# Fitting a minibinder to a DUF1643 protein

The surface this binder covers has two parts: a helical patch with a tryptophan beside it, and a stretch of loops and strands near the C-terminus, where basic and hydrophobic side chains mingle. It belongs to a DUF1643 domain-containing protein from Eubacteriales. Every structure and binding verdict here comes from scoring predicted interfaces, not from experiment.

Target sequence: MRNYNWGITTNVYEGDDIHKRFVLGVSGNNPLICFGINPSTANNQYADKTLHMVEKIANLNGYDGWLMLNIYPQRTTDPNGLDQIRNEEWHIQNLQHITTILKCGNLSLWAAWGKPIMTREYLVECLGDINDLAIKYSCRWIAFGKEEGEIINCVTVEGHPRHPSRLPLASRYIGYEVAHYFR

Starting binder, 68 residues: QDPHKELKEEIKRKLKNGEITPEEGLQILLENGIDPEEYYNDYVADDDEESEPFYAFIDFLFDYIMSQ

The predicted pose of the binder on its target:
Amino acid sequence: MRNYNWGITTNVYEGDDIHKRFVLGVSGNNPLICFGINPSTANNQYADKTLHMVEKIANLNGYDGWLMLNIYPQRTTDPNGLDQIRNEEWHIQNLQHITTILKCGNLSLWAAWGKPIMTREYLVECLGDINDLAIKYSCRWIAFGKEEGEIINCVTVEGHPRHPSRLPLASRYIGYEVAHYFR
Amino acid sequence: QDPHKELKEEIKRKLKNGEITPEEGLQILLENGIDPEEYYNDYVADDDEESEPFYAFIDFLFDYIMSQ
Repeated sequence: MRNYNWGITTNVYEGDDIHKRFVLGVSGNNPLICFGINPSTANNQYADKTLHMVEKIANLNGYDGWLMLNIYPQRTTDPNGLDQIRNEEWHIQNLQHITTILKCGNLSLWAAWGKPIMTREYLVECLGDINDLAIKYSCRWIAFGKEEGEIINCVTVEGHPRHPSRLPLASRYIGYEVAHYFR
Repeated sequence: QDPHKELKEEIKRKLKNGEITPEEGLQILLENGIDPEEYYNDYVADDDEESEPFYAFIDFLFDYIMSQ
């Protein structure tokens, strides 16, 4: 059990305290599944705001839990600190944890990694492997964003889904297409 | 269509340049009848990735809003 600011308490953790994290969240029968780029080193202001926003969005949309997953499991202060070369053992372990969660099938997957997906070429490759699992288990991607008139603005100018810490308090969601990363 | 657009942008510019503090930014919003949650929602998804002082203000507003 881990405690964060604003009363956030988590009861799901897979990983270690130093190098990698695969899963963080609050267990439930129908949890909201969120994909960030990679886990931060814990206990900074952005980590606390991120968890608060994820929990708020899960509650507002009727989920009884939430799980933060990652494109790549390496813990860093920021994505620029990611290793230049992918750790294949860690990638395989990450996919195993994702498979365990997605295999129940028909889940909505909240894309939330932002522009940092472009920090290393292997991150798009990781997303490709994750998307293969999403297809296999009939999951679909969604993204949250600001309702602006009749549209939901859920992407950056370059087309990346927004990180939870960069969302309005009353965010709405729409289907999100990851295929643009693979052409 | 926002009658406060120019002031909101000026607050952002002053925060980015260090001309005002987060507390001063909030005071300006309140004095001009601008809801801090409205400002937060308008600017939290701003694609200007260069400004740590501005996003510190956005996080300051988040804390303020949650404490109300």

The binder approaches with its third helix, its fourth helix and the loop between them. Each variant is compared with the template, the best design so far. Residues marked "target" belong to the target, and all others are the binder's.

## The connecting loop and helix 4

Val44Gln + Tyr55Trp + Met66His is expected to be a much weaker binder than the starting template. Originally, Val44 rests against target Arg166, Leu167 and Pro168, Tyr55 against target Arg166, and Met66 against target His52 and Leu169. The variant cannot be placed reliably. Two hydrophobic side chains turn polar and a ring grows, and any of these could be responsible.

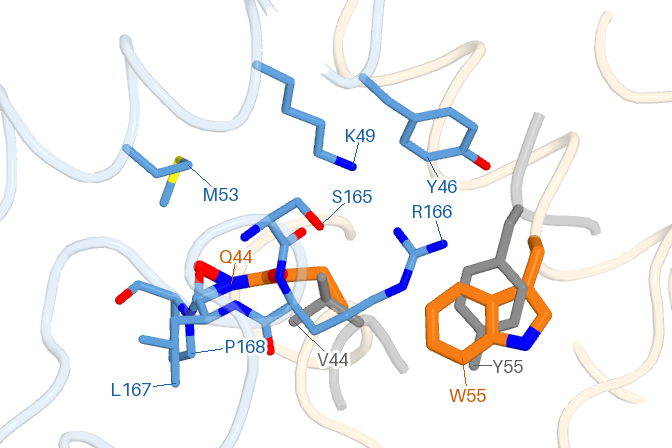
Val44Gln and Tyr55Trp near target Arg166, Leu167 and Pro168, with old side chains gray, new ones orange and target residues blue. These views use one predicted model apiece and draw its polar contacts as dashes; the text counts only contacts that most of the models share.

Predicted affinity is lower for Glu37Leu + Ala45Leu + Phe62Leu. Leu37 keeps the contact with target Leu169, and Leu45 reaches a broader patch, including target Lys146 and Pro168, but loses a backbone hydrogen bond to target Arg162. Phe62 lies among target Trp6, Lys49, His52, Met53 and Leu169, whereas Leu62 reaches only the lysine, suggesting that it underfills the site. Tyr40 also loses its hydrogen bond to that lysine.

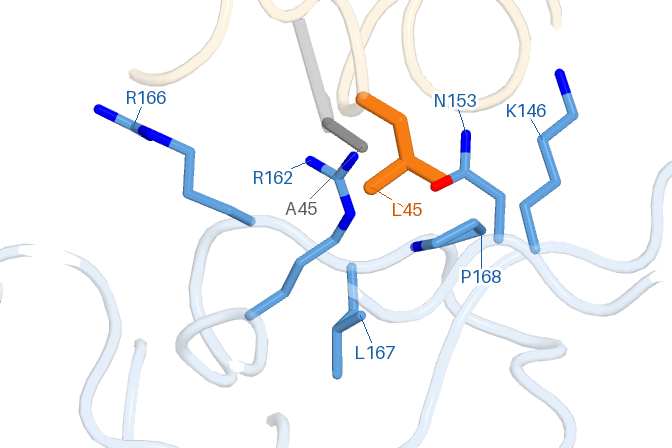
Ala45Leu beside target Lys146, Asn153, Arg162 and Pro168.

The calculation strongly disfavors Asn41Glu + Asp47Leu + Phe62Leu. In the template, Asn41 hydrogen-bonds to the backbone of target Leu169, and Asp47 forms a salt bridge with target Arg162. Glutamate lacks the amide's hydrogen-bond donor, leucine cannot pair with a charge, and the ring at 62 is gone again. No dependable pose emerges to separate these effects.

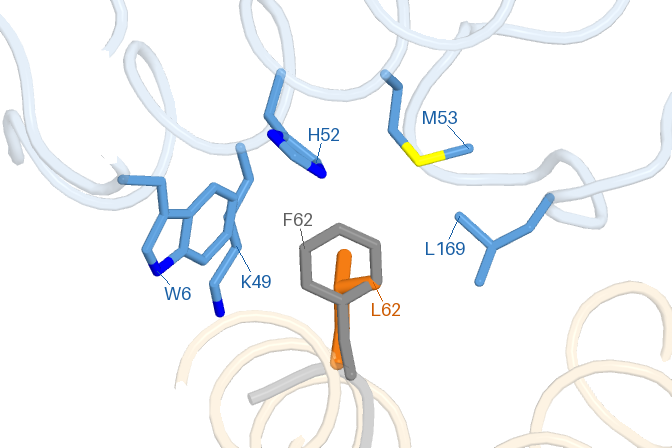
Phe62Leu among target Trp6, Lys49, His52 and Met53.

Asp42Asn + Phe62Tyr + Asp63Pro scores above the template and replaces it. Tyr62 retains most of the phenylalanine's neighbors and adds a hydrogen bond to target His52. Pro63 settles against target Trp6, which the aspartate only grazed, while Asn42 gives up a salt bridge to target Lys146. The new contacts plausibly outweigh that loss, though no edit can be credited alone.

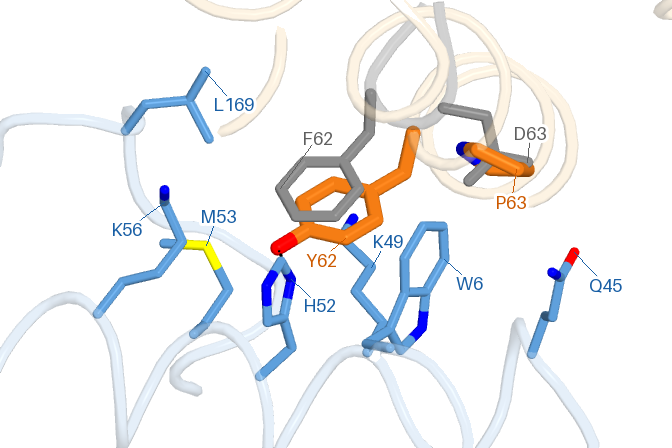
Phe62Tyr and Asp63Pro near target Trp6, Lys49 and His52.

## Helix 3 and the aromatic contacts

For Asn41Leu + Glu49Ala + Phe60Leu, predicted affinity is far lower. Leucine's side chain cannot make Asn41's hydrogen bond to the target Leu169 backbone, and alanine shortens a loop residue that leans on target Lys115. Phe60 hardly reaches the target, so its replacement might act through the binder's fold. The variant's placement is too uncertain to tell.

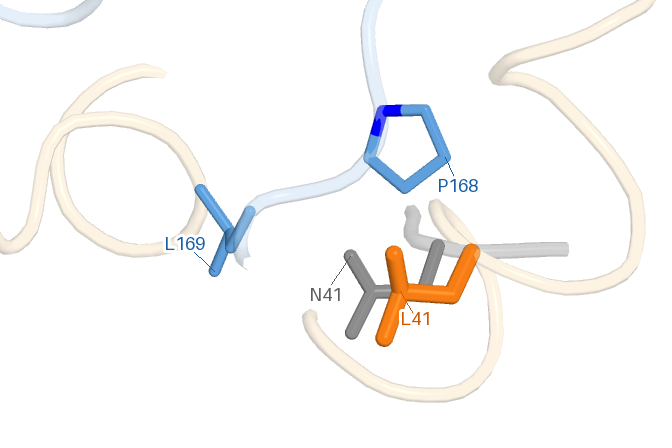
Asn41Leu near target Pro168 and Leu169, with the variant laid onto the earlier design's pose.

Asn41Ser + Asp46Tyr + Met66His scores far below the template. Position 46 makes no steady contact before or after, and His66 keeps methionine's neighbors, target Trp6, His52 and Leu169. The clearer change is around target Leu169: Ser41 fails to hold the backbone hydrogen bond, and Tyr40 loses contact too. Serine may simply be too short.

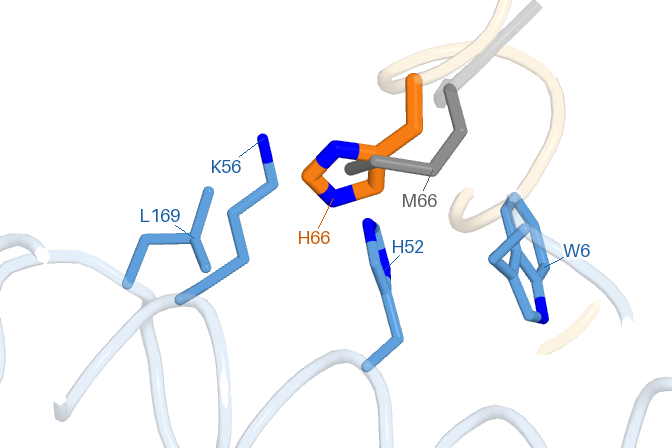
Met66His beside target Trp6, His52, Lys56 and Leu169.

A much weaker binder is expected from Ile58Leu + Tyr62Arg + Pro63Ile. Ile58 is peripheral, but the other edits replace the tyrosine bonded to target His52 and the proline against target Trp6. Arginine would also bring positive charge near target Lys49. Repulsion is only a guess, since the model finds no convincing arrangement.

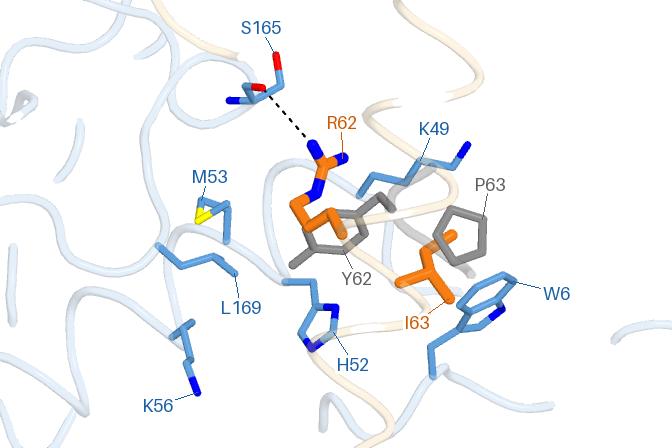
Tyr62Arg and Pro63Ile near target Trp6, Lys49 and His52.

Tyr40Phe, on its own, is strongly disfavored by the calculation. It removes just a hydroxyl from helix 3, and with it the hydrogen bond to target Lys49. The ring now rests against target Lys49 and Met53 instead of target Leu169, and the pose shifts. New hydrogen bonds from Asn41 and Tyr43 to the target backbone do not compensate, suggesting that the hydroxyl helps position the binder.

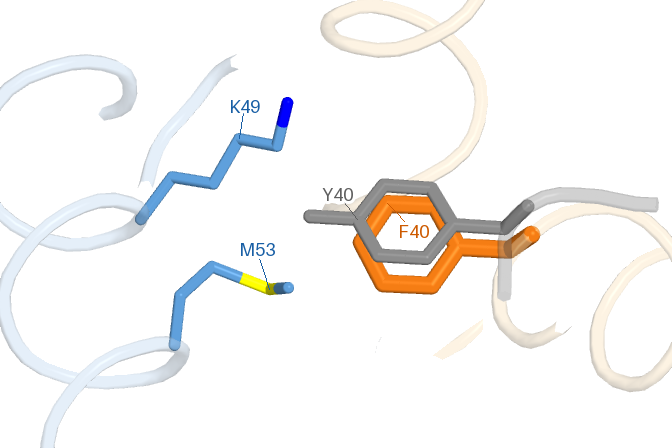
Tyr40Phe beside target Lys49 and Met53, with the old binder laid onto the new pose.

## The loop and its flanking helices

Ala45Pro is expected to be a stronger binder and becomes the template. Proline gives up alanine's backbone hydrogen bond to target Arg162 but stays against that residue and adds target Lys146 and Pro168. Nearby, Tyr40 and Asn41 form backbone-to-backbone bonds with target Leu169 and Ala170, respectively, replacing Asn41's earlier bond. Leucine also broadened the contacts here, in a variant that scored lower, so proline's advantage may lie in stiffening the loop.

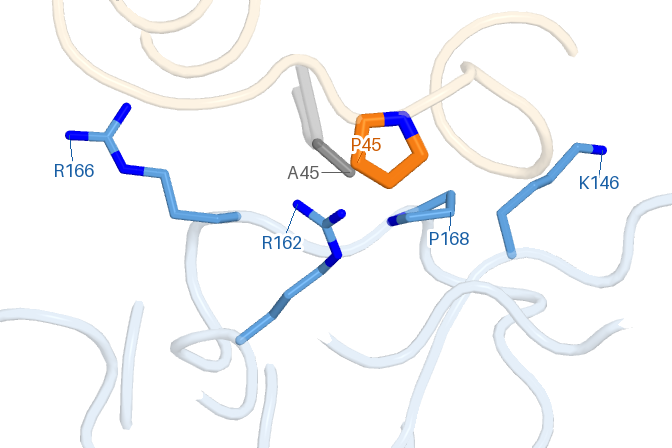
Ala45Pro beside target Lys146, Arg162 and Pro168.

Predicted affinity falls steeply with Tyr40Gly + Tyr55Leu + Tyr62Ile. Three rings disappear, along with the hydroxyls that bond to target Lys49 and His52, and no trustworthy pose remains. Tyr55's contact with target Arg166 is also at stake, since a flat ring generally suits arginine better than leucine does. Position 40 has already proved sensitive and might account for much of the drop.

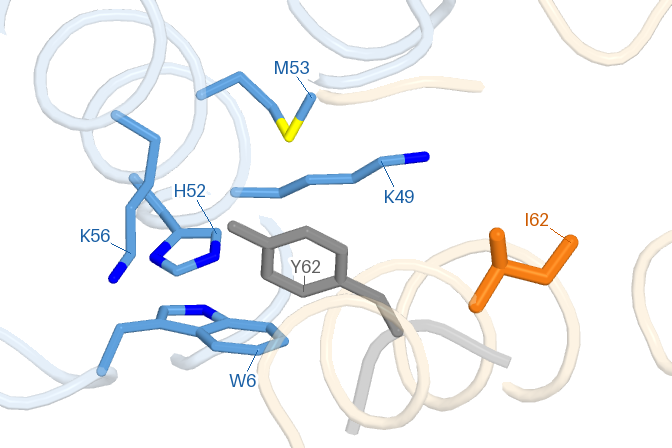
Tyr62Ile among target Trp6, Lys49, His52 and Met53.

Asn42Ala + Asp47Glu + Tyr55Asp lands far below the template in score. The pose shifts, and Glu47, despite keeping its charge, abandons the salt bridge with target Arg162 for the backbone of target Lys115. Asp55 scarcely meets target Arg166, so opposite charge does not replace the ring's contact. Ala42 loses a backbone hydrogen bond to target Lys146, and the backbone bonds at 40 and 41 go too.

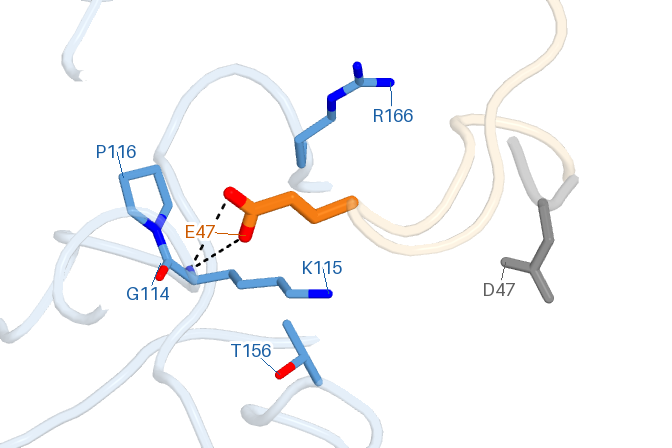
Asp47Glu near target Lys115, Thr156 and Arg166, with the old binder laid onto the new pose.

The calculation also heavily disfavors Glu52Arg + Asp59Glu + Tyr62Phe. Reversing the charge at 52 breaks a salt bridge with target Arg166. The longer Glu59 lies against target Tyr46 and loses its bridge to target Lys49, which Tyr40 also releases. Phe62 cannot hydrogen-bond to target His52. The combined loss of polar links probably explains the result.

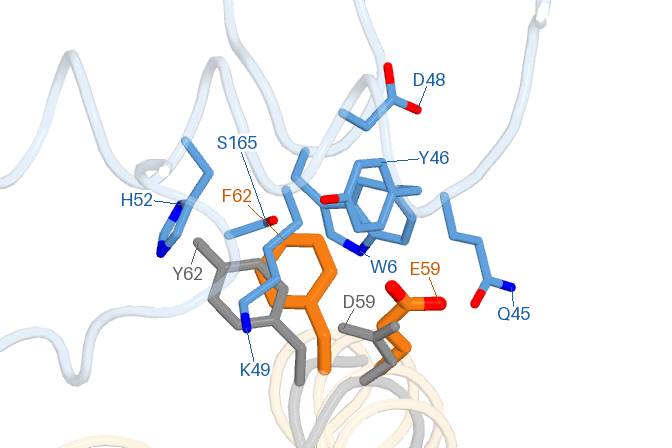
Tyr62Phe and Asp59Glu near target Trp6, Tyr46, Lys49 and His52.

Val44Leu alone gives a much lower predicted affinity. In this template, valine only brushes target Lys146 and Glu148, while leucine presses against target Lys146, Asn153 and Arg162. Yet the backbone bonds from Tyr40 and Asn41 to target Leu169 and Ala170 vanish, and Asn41 returns to its earlier bond. Extra bulk appears to nudge helix 3 out of its favored position.

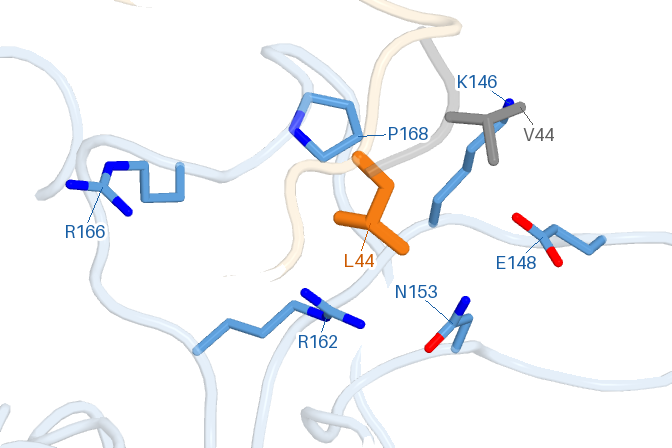
Val44Leu beside target Lys146, Asn153 and Arg162.

## The binder's outer positions

Lys12Arg + Ile34Val + Pro53Lys is favored by the calculation and is carried forward as the template. None of these positions holds a steady target contact before or after, and Pro45 and Asp47 each lose a contact. The interface therefore does not explain the gain. Removing a proline from helix 4 could steady the fold, but that remains conjecture.

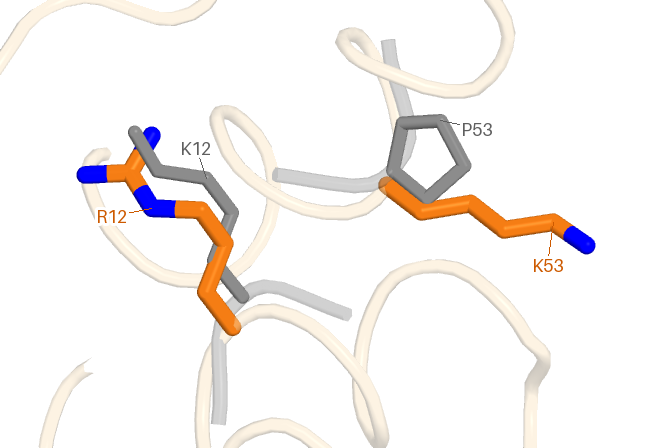
Lys12Arg and Pro53Lys, with no target residue close enough to be drawn.

## The polar links

Asp47His + Tyr62Gln + Pro63Glu is expected to be a far weaker binder. His47 loses the salt bridge with target Arg162, and Gln62 loses target His52 and Met53. Glu63 gains a hydrogen bond to target Gln45 and a salt bridge with target Lys49, but Tyr40's bond to that lysine disappears. The new polar contacts seem a poor exchange for the old ones.

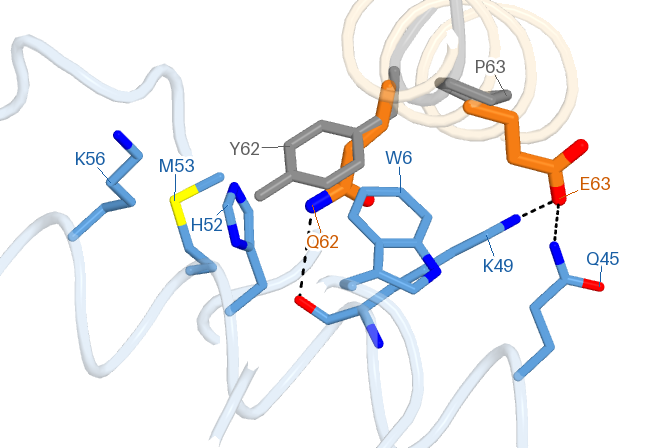
Tyr62Gln and Pro63Glu near target Trp6, Gln45, Lys49 and His52.

Tyr43Leu + Glu52Asn + Asp59Glu scores far below the template. Tyr43 hydrogen-bonds to the backbone of target Arg166 and Leu167 and lies against target Leu167 and Pro168, whereas leucine makes only glancing contact. Asn52 reduces the salt bridge with target Arg166 to a hydrogen bond, and Asn41 and Asn42 lose their backbone bonds. Glu59 keeps the bridge to target Lys49 this time, making the other two edits likelier causes.

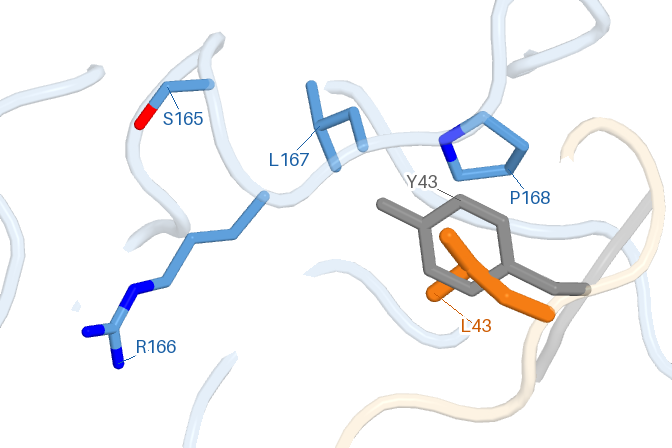
Tyr43Leu beside target Arg166, Leu167 and Pro168.

## The complex as a whole

The best design carries Lys12Arg + Ile34Val + Asp42Asn + Ala45Pro + Pro53Lys + Phe62Tyr + Asp63Pro. It scores far above the starting binder, and its interface is predicted with confidence.

Final binder: QDPHKELKEEIRRKLKNGEITPEEGLQILLENGVDPEEYYNNYVPDDDEESEKFYAFIDFLYPYIMSQ

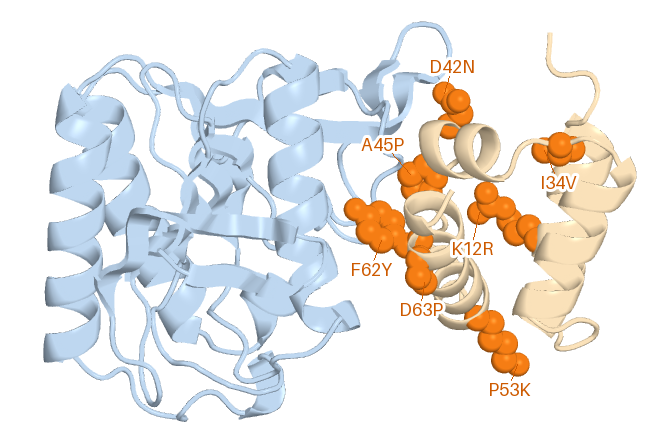
The final complex, with the target pale blue, the binder pale orange and side chains that differ from the start as orange spheres.

## What this target wants

The predictions favor tyrosines that combine ring contact with hydrogen bonding: Tyr40 to target Lys49, Tyr43 to the target backbone at Arg166 and Leu167, and Tyr62 to target His52. They also favor acids facing basic residues, with Asp47 at target Arg162, Glu52 at target Arg166 and Asp59 at target Lys49. Tyr55 gives target Arg166 a ring to rest on, while Pro63 and Met66 cover target Trp6. Asparagines at 41 and 42 sit where the binder's backbone bonds to the target, and the loop does best with compact Val44 and rigid Pro45.

Single edits give the firmest guidance: the calculation prefers proline to alanine at 45, and penalizes removing the hydroxyl at 40 or enlarging 44 to leucine. Combined edits suggest, less certainly, avoiding nonaromatic residues at 43, 55 and 62, replacements for Asn41, and changes that break the three salt bridges, even when the charge is kept.